Researcher: The target is a thiol:disulfide interchange protein from Planctomycetaceae.

Target sequence: MKRALCLTALVTLSIFTLSTNSQAAPPFSFSKQAEPELNWQSDLQAAHKVATAQNKPMLLVFGADWCHYCKKLERETLNSKELSTYVNQSFVPVHIDVDKEKKVAQILKVSGLPCTIVLSPNADLLGRIDGFHTASPFHKQLEAARVKHQVIQRASSTAQ

Starting nanobody, numbered sequentially: EVQLVESGGGLVQAGGSLRLSCAASGRTSSINAMGWFRQAPGKERTFVARIDWSDGSTYYADSVKGRFTISRDNAKNTVYLQMNSLKPEDTAIYYCAAIRYIEPFTEEKYWGQGTQVTVSS

The predicted pose of the binder on its target:
């Protein structure tokens, strides 16, 4: 009930994200920022739609503009070749800015940054990673969360 | 616990200058950075400036670059914000923040009570 109600409320906020991709075919991104290889969703509602459709856990990466370890996590860990491929295959990634999404951070009890939270499409808590980690230990914790998702799915299928 | 006390706010005419101060007390040995945020009436609190405690690196919001300067006094756990070329849109409550390093490689933010800055046209 708590998981479903929270996710439902968050989902209704992004119903207006329908956009046509009529962009001319540029050869490369024109952004001055490092180009992320991850398939970042625009908001939690968009992430929830994709996660539900693909039956994948959501990867909520909590950060803020003032957070240097958040930028380090993005640059060195999440955008590593190993993790970016793995995350794109197994998770639906989304950034949550704690200064803009205060309610989400409060509900999930996020006070220290960076914080990475893995939720099922039904808002089951699958994992929580506090702080910066390098790619190998981060991957290991994400894999544990992915396995927990599979176990919950099997239990749900047998219980009806 | 970290306590932050701001001072130096007030009323100033456009084009003028103000200097804000923020003194930290309590568990100050864990402070990794200090900074300033501001909140205009009816708006969200936004980042202004940060100074890292270990190496003195500074960071600024685009809206204040070249006009505001953050500096520190390590001996007194105090940070300053020199605000020059003030504009009416700089009118806000200015909050000091301390950013505390905690294990593992995690940052937490603490707030002061705020000081009012009002820039008249």

Modeller: All structures and effects on binding here are computed predictions, not measurements.

Researcher: What does Asp52Ser/Glu107Leu do to the nanobody?

Modeller: Predicted binding is sharply reduced, and no reliable pose emerges. Asp52 in CDR2 only grazes the target's His68, but Glu107 in CDR3 lies against the target's Cys67 and Tyr69 and hydrogen-bonds to the backbone of Tyr69 and Leu113. Leucine's side chain cannot hydrogen-bond, which may be the greater loss.

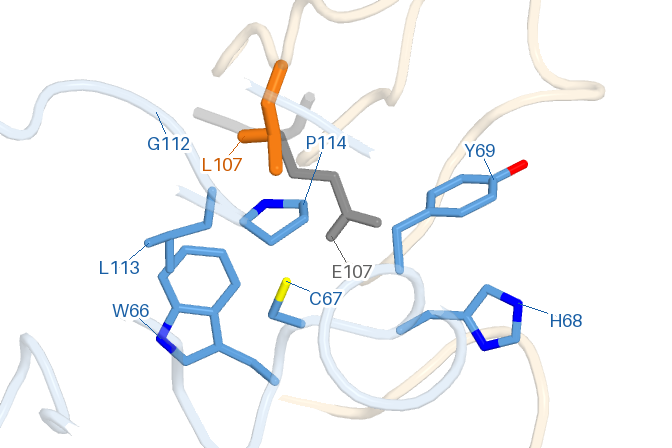
Glu107Leu near the target's Cys67, Tyr69 and Leu113, with old side chains gray, new ones orange and target residues blue. In every panel, a dashed line is a polar contact in that particular model; a bond that most other predictions lack is treated as absent in the text.

Researcher: And Arg50Ser/Glu107Tyr, in CDR2 and CDR3?

Modeller: It comes out behind in the prediction. Serine gives up Arg50's hydrogen bonds to the target's Trp66 and His68. Tyr107 rests against the target's Trp66 and Ser111 to Leu113, without glutamate's hydrogen bonds. The nanobody shifts, gaining other contacts with the target's Asp65 and His68 but losing Phe105's backbone bond to the target's Phe132.

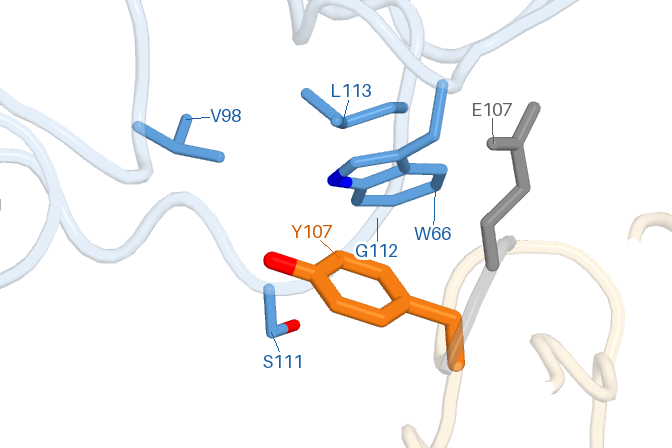
Glu107Tyr by the target's Trp66 and Leu113, with the old binder laid onto the new pose.

Researcher: How about Glu103Asp/Phe105Tyr, both in CDR3?

Modeller: It underperforms in silico, with no dependable pose. Glu103 has no steady target contact, while Phe105 sits against the target's Tyr69 and Phe132. Tyrosine keeps that aromatic ring, so the contacts offer no clear explanation.

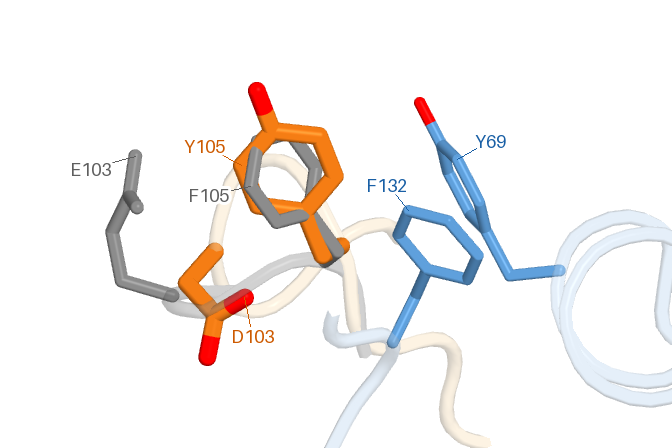
Glu103Asp/Phe105Tyr with the target's Tyr69 and Phe132.

Researcher: What about Pro104Gly/Phe105Tyr?

Modeller: Predicted binding is improved, making this the best design so far, and both changes carry forward. Tyr105 keeps phenylalanine's contacts, including the backbone bond to the target's Phe132. Gly104, like proline, only brushes the target's Asp130 to Phe132. Glycine might let the loop settle more comfortably, but the contacts don't reveal the source of the gain.

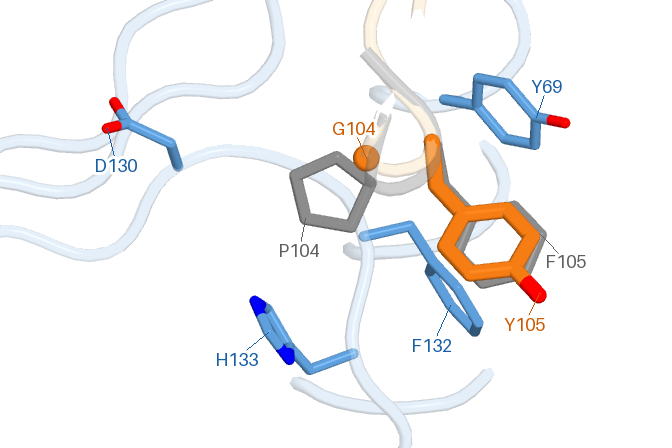
Pro104Gly/Phe105Tyr near the target's Tyr69, Asp130 and Phe132.

Researcher: On that background, what does Gly104Ser/Glu108Asp do?

Modeller: It is predicted to be strongly deleterious, and the pose becomes uncertain. Glu108 in CDR3 hydrogen-bonds to the target's Ser111 and touches Gly112, and the shorter aspartate may not reach. Serine could also alter the loop's turn at 104, where the binder has little target contact.

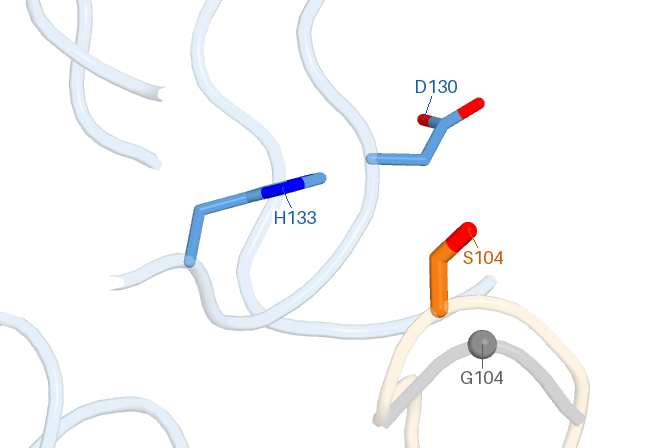
Gly104Ser near the target's Asp130 and His133.

Researcher: And Thr106Val/Glu107Lys?

Modeller: It falls far behind in the prediction, without a credible pose. Thr106 lies against the target's Gly112 and Leu113, and valine is similar in size. Glu107 here bonds to the backbone of the target's His68 and Tyr69, at the start of a helix. Exposed backbone NH groups at such sites favor a negative charge, so lysine is the likelier culprit.

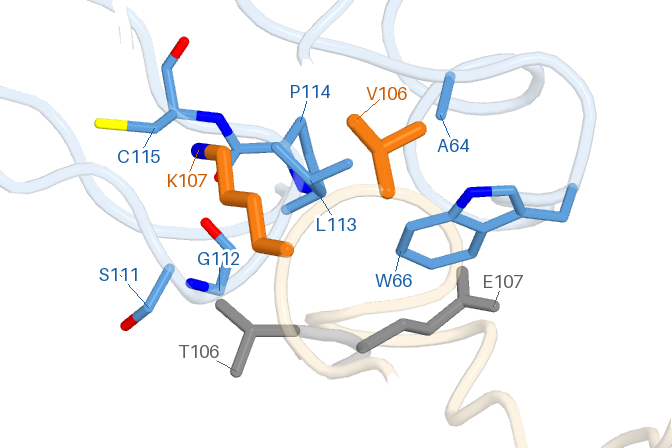
Thr106Val/Glu107Lys laid onto the earlier pose, near the target's Trp66, Gly112 and Leu113.

Researcher: What happens with Arg50Met/Glu107Leu?

Modeller: It is predicted to destabilize the complex severely, and no convincing pose forms. In the best design so far, Arg50 only skims the target's Asp65, Trp66 and His68. Leu107 again removes the carboxylate from the start of the target's helix, a plausible cause shared with the first mutant.

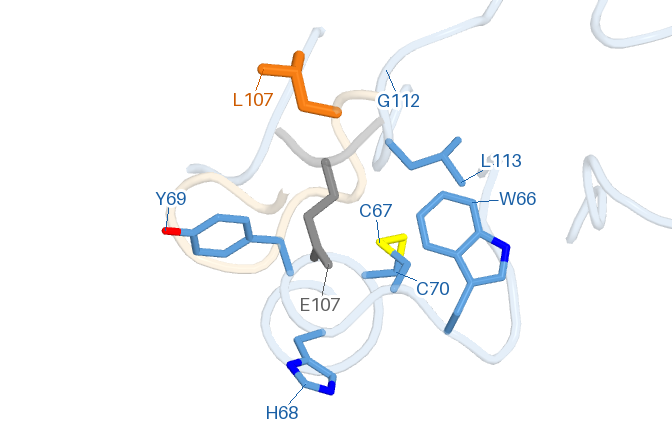
Glu107Leu laid onto the earlier pose, beside the target's Cys67, His68 and Tyr69.

Researcher: How does Arg50Glu/Tyr101Met fare?

Modeller: It underperforms badly in silico. Glu50 gains a hydrogen bond to the target's His68 and a salt bridge to Lys71, while Met101 in CDR3 keeps tyrosine's contact with the target's Tyr69 and adds Phe132. But the pose moves, separating Ile99 from the target's Trp66 and Tyr105 from its Tyr69 contact and Phe132 backbone bond. The new contacts apparently cannot compensate.

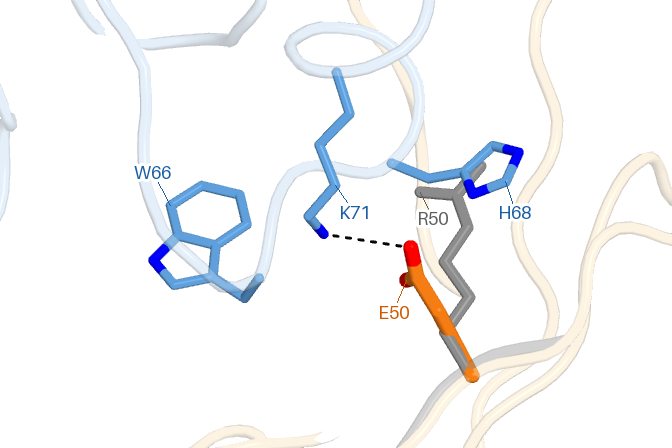
Arg50Glu near the target's His68 and Lys71, with the old binder laid onto the new pose.

Researcher: What about Tyr105Trp/Thr106Gly?

Modeller: Predicted binding drops steeply, leaving no trustworthy pose. Tryptophan may be too bulky for Tyr105's place against the target's Tyr69 and Phe132. Glycine removes the side chain lying against the target's Gly112 and Leu113, and may loosen the loop. Either could be responsible.

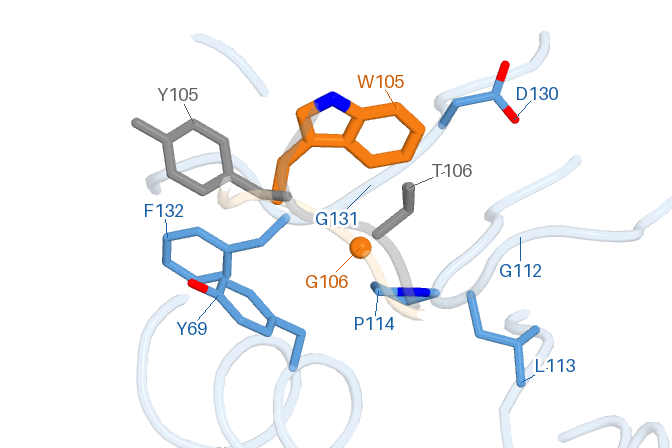
Tyr105Trp/Thr106Gly among the target's Tyr69, Gly112, Leu113 and Phe132.

Researcher: And Glu107Pro/Glu108His?

Modeller: The pair is predicted to be highly deleterious, with the pose unresolved. Proline has neither a carboxylate for the target's helix nor a backbone NH, so it could also disrupt the backbone pairing with the target's Leu113. Histidine may not reproduce Glu108's bond to the target's Ser111.

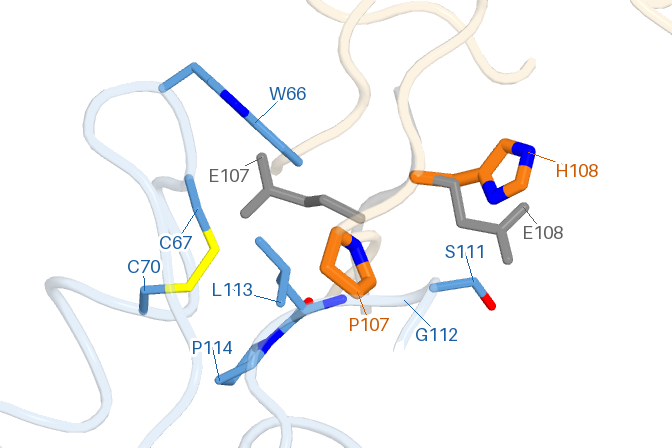
Glu107Pro/Glu108His laid onto the earlier pose, near the target's Cys67, Ser111 and Leu113.

Researcher: What does Ile99Val/Thr106Val do in CDR3?

Modeller: It comes out far ahead in the prediction and becomes the best design so far, so both valines stay. Val99 retains isoleucine's contact with the target's Trp66, and Val106 touches the target's Gly112 but no longer Leu113. In the framework, Phe37 now meets the target's Asp99, and Arg45 forms a backbone hydrogen bond with the target's Lys102. The valines may let the nanobody seat better, though neither can be credited alone. Val106's presence here also points to Lys107 as the problem in their earlier pairing.

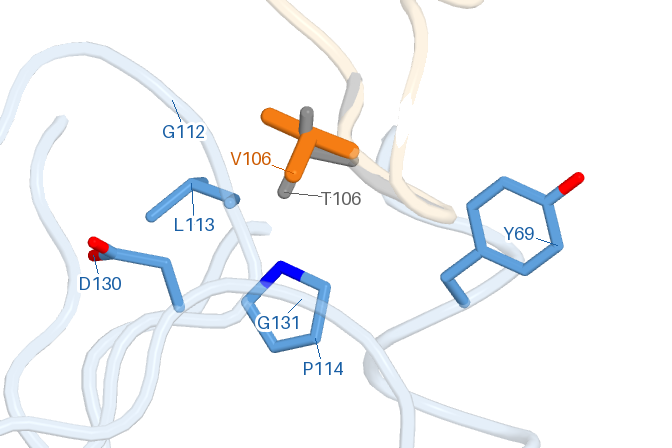
Thr106Val near the target's Gly112, Leu113 and Pro114.

Researcher: From there, what about Arg50His/Glu107Val?

Modeller: Predicted binding is greatly reduced, and there is no reliable pose. Arg50 now lies against the target's Trp66, unfavorably near the positive Lys71. Histidine could ease that repulsion, but valine cannot make Glu107's side-chain bonds to the target's His68 and Tyr69, which probably matters more.

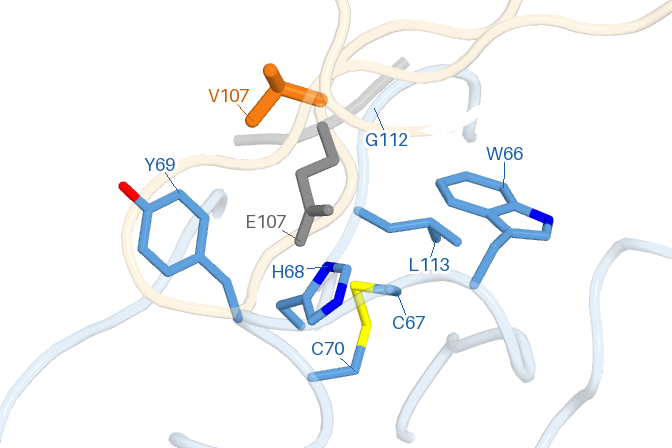
Glu107Val laid onto the earlier pose, beside the target's Cys67, His68 and Tyr69.

Researcher: And Val99Glu/Tyr101Val?

Modeller: It is predicted to destabilize the complex substantially. Glu99 still touches the target's Trp66, and Val101 the target's Tyr69, but the pose shifts. Both recently gained framework contacts disappear, Arg50 leaves the target's Trp66, and Arg45 sits near the target's like-charged Lys102. A charge and a small side chain may be poor partners for those aromatic rings.

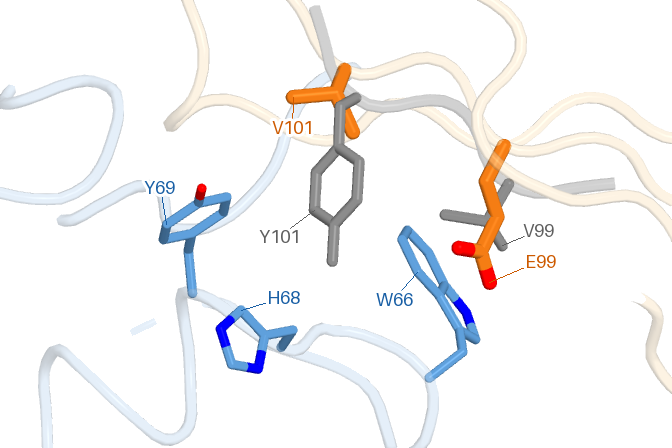
Val99Glu/Tyr101Val with the target's Trp66, His68 and Tyr69.

Researcher: How does Arg50Gly/Tyr101Trp compare?

Modeller: It trails by a wide margin in silico and yields no dependable pose. Glycine removes Arg50's contact with the target's Trp66, while tryptophan may crowd the target's Tyr69, where Tyr101 rests. The two effects cannot be separated.

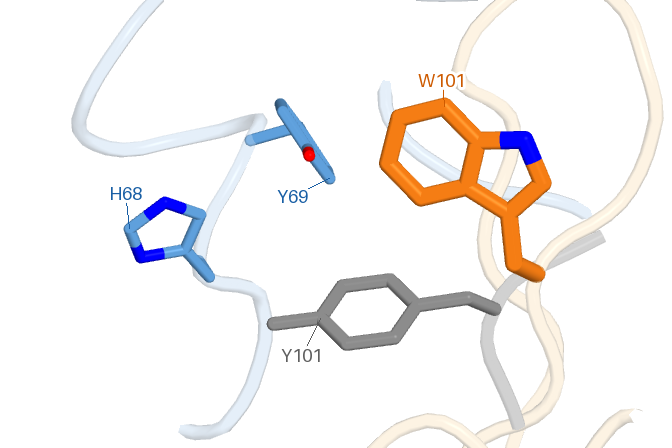
Tyr101Trp beside the target's His68 and Tyr69.

Researcher: What about Asn32Arg/Tyr101Phe, in CDR1 and CDR3?

Modeller: It comes out behind in the prediction. Where Asn32 only grazes the target's His68, arginine hydrogen-bonds to the backbone of the target's Trp66. Phe101 keeps the contact with the target's Tyr69. However, the framework contacts of Phe37 and Arg45 are lost, which may outweigh the added bond.

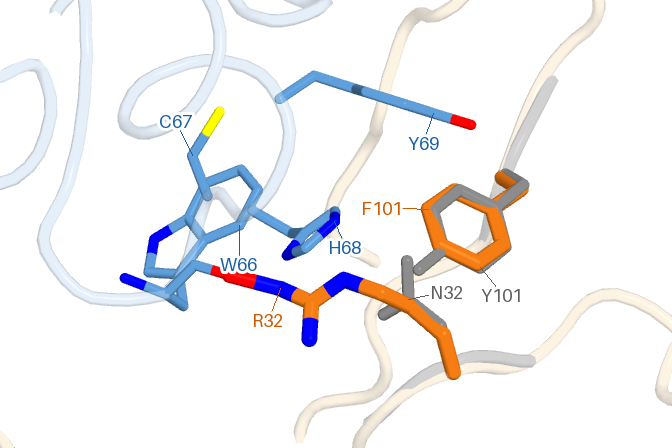
Asn32Arg/Tyr101Phe near the target's Trp66 and Tyr69, with the old binder laid onto the new pose.

Researcher: Which design is best overall?

Modeller: The one carrying Ile99Val/Pro104Gly/Phe105Tyr/Thr106Val. It far outperforms the starting nanobody in silico, with a confidently predicted interface.

Its sequence: EVQLVESGGGLVQAGGSLRLSCAASGRTSSINAMGWFRQAPGKERTFVARIDWSDGSTYYADSVKGRFTISRDNAKNTVYLQMNSLKPEDTAIYYCAAVRYIEGYVEEKYWGQGTQVTVSS

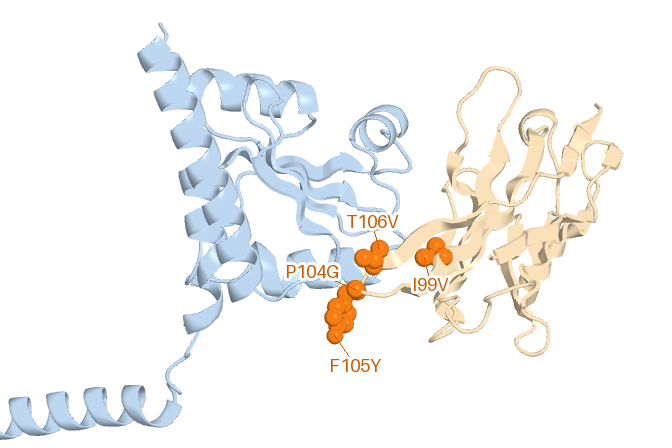
The final complex, with the target pale blue, the binder pale orange and the changed side chains as orange spheres.

Researcher: What does this target want from a binder?

Modeller: The predictions favor an interface carried by CDR3. Glutamate at binder position 107 bonds to the start of the target's helix at His68 and Tyr69, while its backbone pairs with the target's Leu113. Every mutant replacing it comes out behind, though each also carries a second change.

Around it, the predictions favor tyrosines at 101 and 105 against the target's Tyr69, with 105 also meeting the target's Phe132. Compact, nonpolar valines suit 99 and 106, against the target's Trp66 and Gly112, with glycine at 104 in the loop. Lys109 touches the target's Trp66 and forms a salt bridge with the target's Asp99. Support comes from Arg50 on the target's Trp66, Asp52 bonding to the target's His68, and the framework's Phe37 and Arg45.

The predictions argue against removing the carboxylate at 107 and, more tentatively, against tryptophan at 101 or 105, a charge at 99, or replacing Arg50 or Glu108. They also discourage gaining a hydrogen bond or salt bridge at the cost of the existing CDR3 and framework contacts.